Biochemist: The target is demethylmenaquinone methyltransferase: MTIDKSSASLMDKTYKNQRHFYDLTRKHYLFGRDHLIRNLSAPRGGTVLELGCGTGRNLIEAAKAYPSCKFFGVDISSQMLRTAEANIHKADLSHRIHLAQGDATRVDPFEKFGIETFDRVFFSYCVSMISPWEDALKNATKLLAKGGQLSLVDFGQQERLPGFFKLLLEKWLSRFHVTPRPNLQQVMSDLAQANSAKLRFLPLYRGYACYAELDSSFYTRFMEKPAHHDLLETQNESHREIRKAG

The starting nanobody, numbered sequentially, is: QVQLQESGGGLVQAGGSLRLSCAASGRTDGILTVGWFRQAPGKEREFVATIFWSDGSTYYTDSVKGRFTISRDNAKNTVYLQMNSLKPDDTAVYYCAALIYDEGDPDKGGLELYWGQGTQVTVSS

Folding the sequences together gives this model.
Amino acid sequence: MTIDKSSASLMDKTYKNQRHFYDLTRKHYLFGRDHLIRNLSAPRGGTVLELGCGTGRNLIEAAKAYPSCKFFGVDISSQMLRTAEANIHKADLSHRIHLAQGDATRVDPFEKFGIETFDRVFFSYCVSMISPWEDALKNATKLLAKGGQLSLVDFGQQERLPGFFKLLLEKWLSRFHVTPRPNLQQVMSDLAQANSAKLRFLPLYRGYACYAELDSSFYTRFMEKPAHHDLLETQNESHREIRKAG
Amino acid sequence: QVQLQESGGGLVQAGGSLRLSCAASGRTDGILTVGWFRQAPGKEREFVATIFWSDGSTYYTDSVKGRFTISRDNAKNTVYLQMNSLKPDDTAVYYCAALIYDEGDPDKGGLELYWGQGTQVTVSS
């Protein structure tokens, strides 16, 4: 019910460091966003949610790539969202991209958007910035429509870069309260198992970044298909629309 | 297609100073870091100092802190290593290195480490 002062102070620090980090890295440091957008593979007419959408850059690029889809963005920072709204308006995408203020660990998108679940949910360079990042990922899995996909791109473990670089990058990122998560692959694997989903986890750019994709459609197609699913799928196969209900 | 040109090496007496320069040319749009490494005879190449391109943050190995300063020219793709209070143990070939985004396949590369040819620094006792 009541947010204590230490929680409010942490939110203030997170916002300041997040904005400062994005200002510094805007041009050159957030690799792999194009890889994520290409692999969204959003269904025609589908719904796509970005958690931690910042200035809206990924939403704008994704909306251009998937013109039949609707896009939704959540961020805790009202200043980031004002910038995002201006950017979206300038791109003439206000009718297809909708923003709300919220905490990725507990946002209820029905309250914010009238949408219970999404065909695609993604994070881009924000899991490393969210202290309760496991809760954010767990909440994101609850927001997936049947057969939906959760994906992310973030700082990796630098597996194929010189060993000194890992130490220097981690020191540099810590100034902004950005923490690459060394157990991210294991946490995503546990979430995939808990949700009967398939995980694909790839180091990108020699491990500078990592890409993870949790696809719930794989096991649904193979494990639940014959008895119960066929009746519902037969009625729905005449529609191109994507189901959103939980 | 990045080339790194080092200069400024030479012979100096202990307690003296040298300034190394590294000019980057070619496709330099995606520089993440530029830094210096050194290799003494019979030893492995070791990190000396680096500068992060986005905010100018600098990092040094412990043995050179307070004596060496890495800096960049804001108008040029040039990095300097000012070396003060030199010791005989600083004798080595000094290499410039740059980590640069290269629009290659993200699965196999896309970030590449480029090296200069090296410049000899010799500190006499």

Structural biologist: Every structure and binding outcome here is a computational prediction, with no assay behind it.

Biochemist: Are S54A, D55G and E112Q together expected to enhance or reduce the nanobody's affinity?

Structural biologist: They are expected to reduce it sharply, and no reliable binding geometry emerges. In the starting design, our reference, CDR2's S54 rests against target Y29. D55 touches target L24, hydrogen-bonds to W172 and forms a salt bridge with R175, while CDR3's E112 pairs with target R206. Removing both negative charges plausibly hurts, but no single change can be blamed.

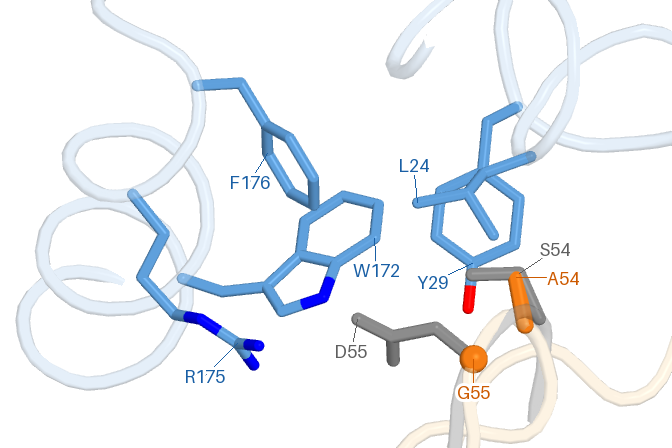
S54A and D55G overlaid on the reference pose near Y29, W172 and R175, with old side chains gray, new ones orange and target residues blue. Here and below, any dashes link polar atoms that lie close in one sampled model; only those that persist from model to model count as bonds in the text.

Biochemist: Is D55L alone likely to gain or lose affinity?

Structural biologist: It is likely to lose a great deal, again without a dependable pose. Leucine is close to aspartate in size, but can neither accept a hydrogen bond from target W172 nor balance R175. That suggests this position needs polar, ideally acidic, chemistry.

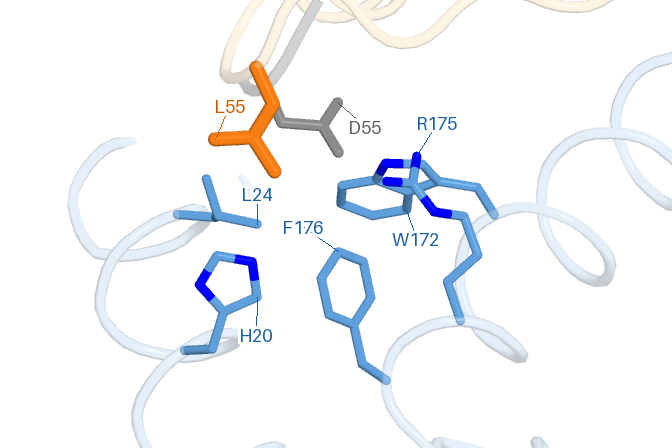
D55L overlaid on the reference pose beside target L24, W172 and R175.

Biochemist: Would you label F52V with Y59R and Y101W a gain, a loss or neutral?

Structural biologist: A large predicted loss, with no trustworthy placement on the target. In the reference, CDR2's F52 and Y59 cover a target helix around L168 and W172, and CDR3's Y101 lies against target F31 and Y205. Shrinking one ring, swapping another for a charge and enlarging the third could each spoil the fit.

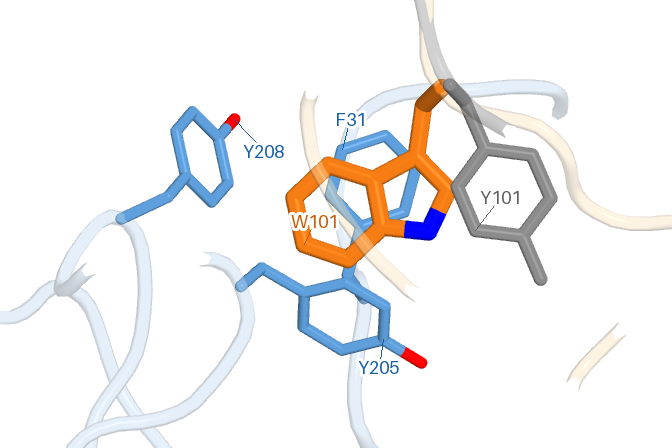
Y101W overlaid on the reference pose near target F31, Y205 and Y208.

Biochemist: Does L32I, in CDR1, make a better or a worse binder?

Structural biologist: A worse one by prediction, and its pose is uncertain. L32 nestles among the target's aromatic Y29, F31 and Y208. Isoleucine is just as greasy but branches closer to the backbone, so shape probably matters here.

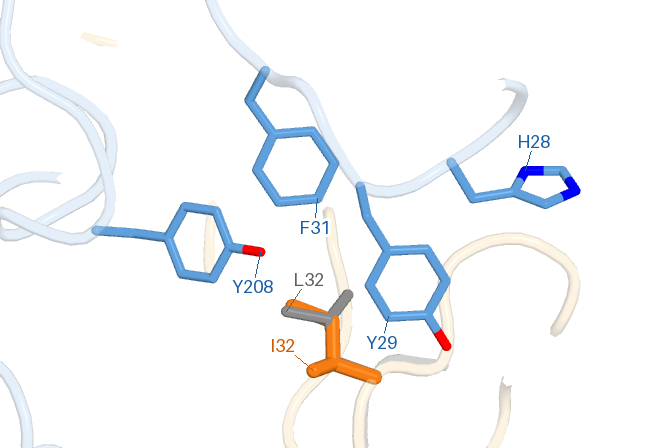
L32I near target Y29, F31 and Y208.

Biochemist: What is the binding consequence of D107E, in CDR3?

Structural biologist: Improvement, as modelled. D107 only grazes target H35, L202 and L204. Glutamate, one methylene longer, hydrogen-bonds to H35 and leans on L202, so the extra reach seems to help. Binder S54 also gains a backbone hydrogen bond with target Y29. This variant becomes the reference.

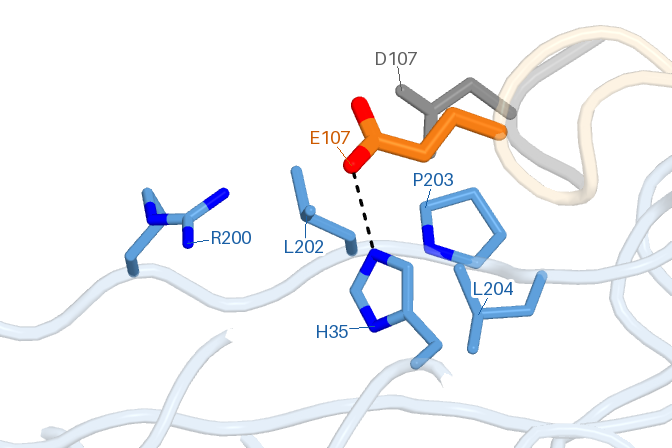
D107E beside target H35, L202 and L204.

Biochemist: Should we expect S54Y, D55G and K108Y to raise or lower affinity?

Structural biologist: We should expect a steep drop, and the complex cannot be modelled with confidence. Binder K108 hardly meets target R160 and R206, whereas S54 engages Y29 and D55 holds W172 and R175. Losing that acid again is a likely cause, though the two new tyrosines may contribute.

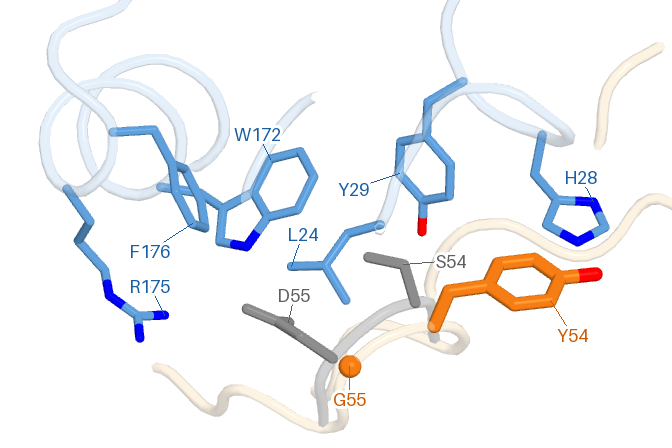
S54Y and D55G overlaid on the reference pose near target Y29, W172 and R175.

Biochemist: Assess S54E with L99F and E107A: is affinity likely to be gained or lost?

Structural biologist: Likely lost, by a wide margin, and the binder shifts position. E54 leaves target Y29 for a salt bridge with R175, while D55 stops packing against W172. In CDR3, F99 meets target F164 and L168 where leucine met F165. A107 gives up the H35 hydrogen bond and lies by target Y125. The new contacts apparently cannot replace the old arrangement.

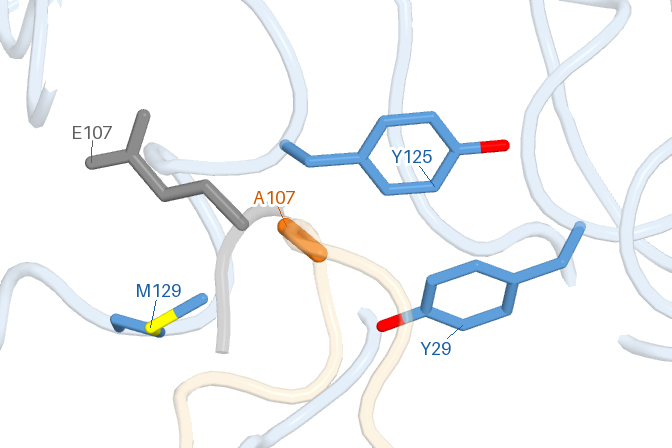
E107A, with the old binder overlaid on the new pose, near target Y29, Y125 and M129.

Biochemist: Gain, loss or neutral for S54R with D55E?

Structural biologist: A predicted gain. R54 lies against target H28, and E55 takes over the backbone hydrogen bond with Y29 while preserving the hydrogen bond to W172, although the R175 salt bridge is absent in this model. Binder T33, F52 and Y59 pick up packing, and a few other contacts lapse. The longer side chains may seat CDR2 better, but their contributions cannot be separated. Both join E107 in the reference.

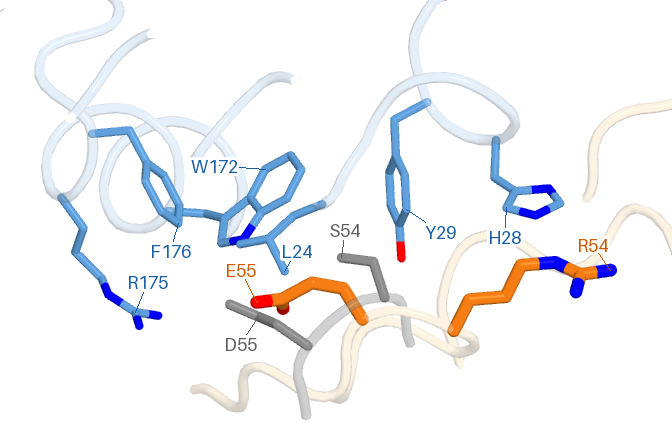
S54R and D55E near target H28, Y29, W172 and R175.

Biochemist: Do Y59G, Y101I and G110F turn this into a better or a worse binder?

Structural biologist: A much worse one, computationally. Glycine at 59 surrenders most of the tyrosine's contact with target L167 and L168. I101 still reaches target F31 and Y205, but F110 finds no lasting partner, and nearby K108 and G109 lose backbone hydrogen bonds to the target. Both a stripped helix contact and a disturbed CDR3 could be responsible.

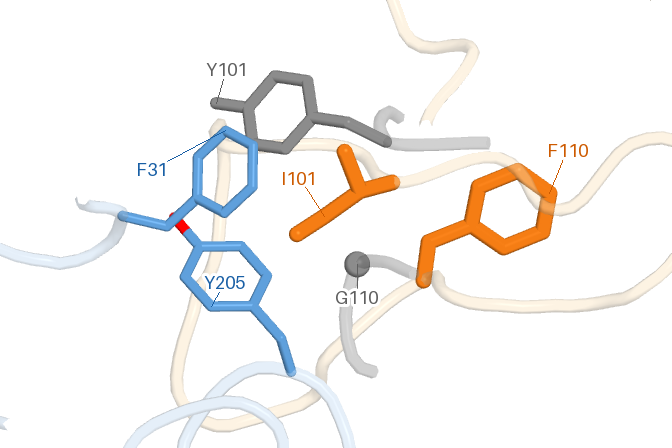
Y101I and G110F near target F31 and Y205.

Biochemist: How would you sum up the effect of L32F on binding?

Structural biologist: A predicted decline. Phenylalanine retains target Y29, F165 and Y208 but loses F31. Despite some gains elsewhere, binder T33 lets go of F165, and F52 of Y29 and L168. The ring may displace its neighbours; as with isoleucine, being hydrophobic seems insufficient.

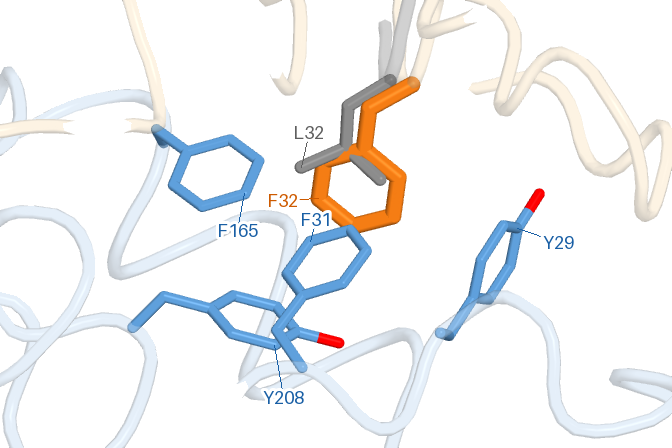
L32F among target Y29, F31, F165 and Y208.

Biochemist: Is F52W expected to be affinity-enhancing or affinity-reducing?

Structural biologist: It is expected to be neither. Tryptophan keeps phenylalanine's contacts with target Y29, F165, L168 and W172 and adds L169, but binder T33 loses F165 and Y59 loses L167. These may cancel out. The reference keeps F52.

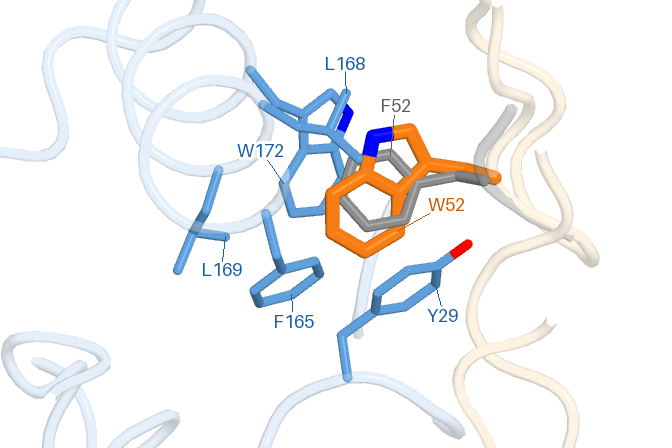
F52W among target Y29, F165, L168, L169 and W172.

Biochemist: Is the variant with V34M, T58W and E112D likely to gain or lose affinity?

Structural biologist: Likely to gain. CDR2's T58 only brushes target L168, whereas W58 makes a backbone hydrogen bond with K171. CDR1's position 34 has no persistent target contact either way, and D112 preserves the salt bridge to R206. Binder G109 loses its backbone bond to target Y205. The contacts do not clearly explain the gain or single out a change. All three enter the reference.

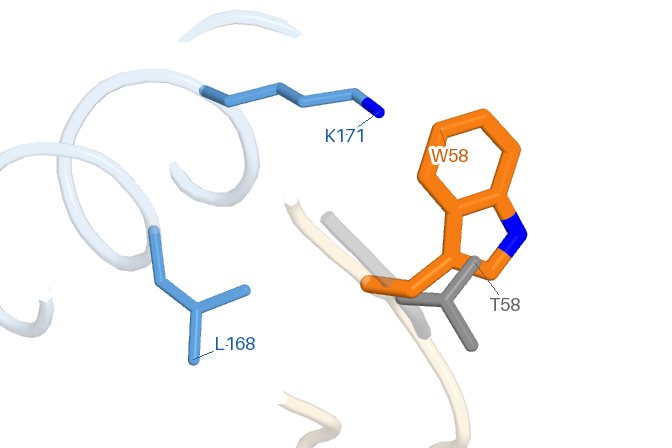
T58W beside target L168 and K171.

Biochemist: Which label fits F52E, R54L and W58I: gain, loss or neutral?

Structural biologist: Loss, and the predictions make it a large one. E52 hydrogen-bonds to target Y29 but abandons F165, L168 and W172, a nonpolar patch ill suited to a charge. L54 still touches target H28 and Y29 without the reference's backbone hydrogen bond, and I58 loses the link to K171. Binder L32 also slips off F165 and Y208, so the damage appears widespread.

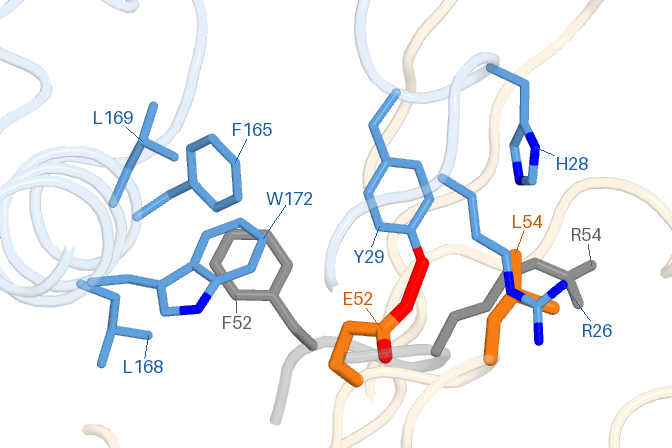
F52E and R54L near target H28, Y29, F165, L168 and W172.

Biochemist: Is the binder better or worse with Y101L and G110F?

Structural biologist: It is predicted to be far worse. L101 keeps tyrosine's partners, target F31 and Y205, and F110 now rests on R206, where glycine only skimmed Y205. Yet binder K108 again loses its backbone hydrogen bond to target R160. The loop may need glycine's flexibility, or position 101 its flat ring; neither change appears alone.

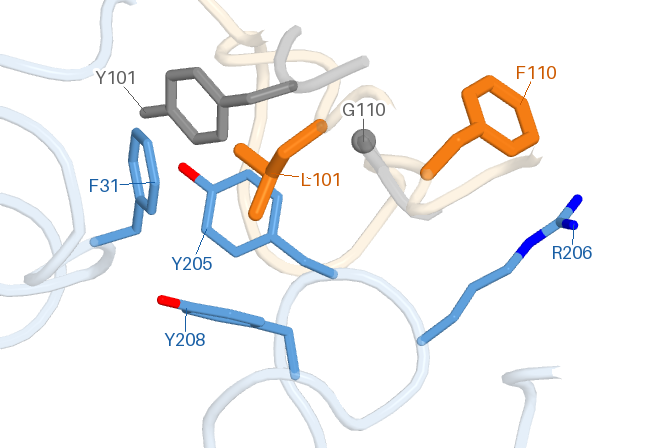
Y101L and G110F near target F31, Y205 and R206.

Biochemist: Which design comes out best overall?

Structural biologist: The one carrying V34M, S54R, D55E, T58W, D107E and E112D. Its predicted binding is far better than the starting design's, with a confidently modelled interface in which E55 does pair with target R175.

Its sequence is: QVQLQESGGGLVQAGGSLRLSCAASGRTDGILTMGWFRQAPGKEREFVATIFWREGSWYYTDSVKGRFTISRDNAKNTVYLQMNSLKPDDTAVYYCAALIYDEGDPEKGGLDLYWGQGTQVTVSS

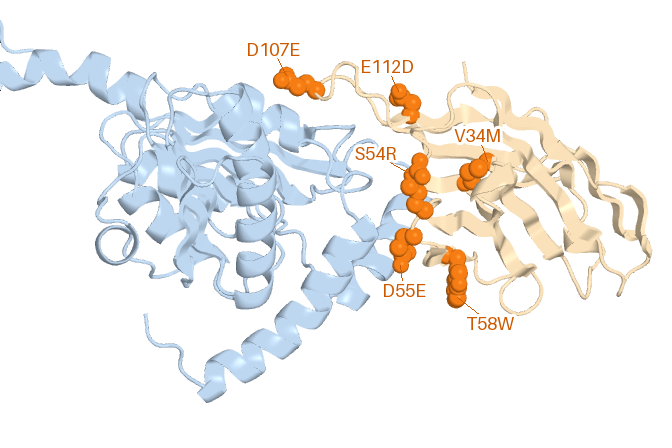
The final complex, with the target pale blue, the binder pale orange and side chains that differ from the start as orange spheres.

Biochemist: What does this target want from a binder?

Structural biologist: The predictions favor a fitted hydrophobic centre edged with acids. Binder 32 prefers leucine among target Y29, F31, F165 and Y208, and 52 suits phenylalanine or tryptophan against L168 and W172. Y59, L99, Y101 and L111 extend that packing, with framework F37 and F47 on target F164. Around it, the models favor an acid at binder 55 for target W172 and R175, glutamate at 107 for H35, and an acid at 112 for R206. R54 and W58 belong to favored combinations, without individual proof.

The predictions argue against isoleucine or phenylalanine at 32 and against removing the acid at 55. More tentatively, since these changes come in groups, they discourage a small or charged residue at 52, replacing the tyrosines at 59 and 101, and putting bulk at G110, beside CDR3's backbone hydrogen bonds to the target.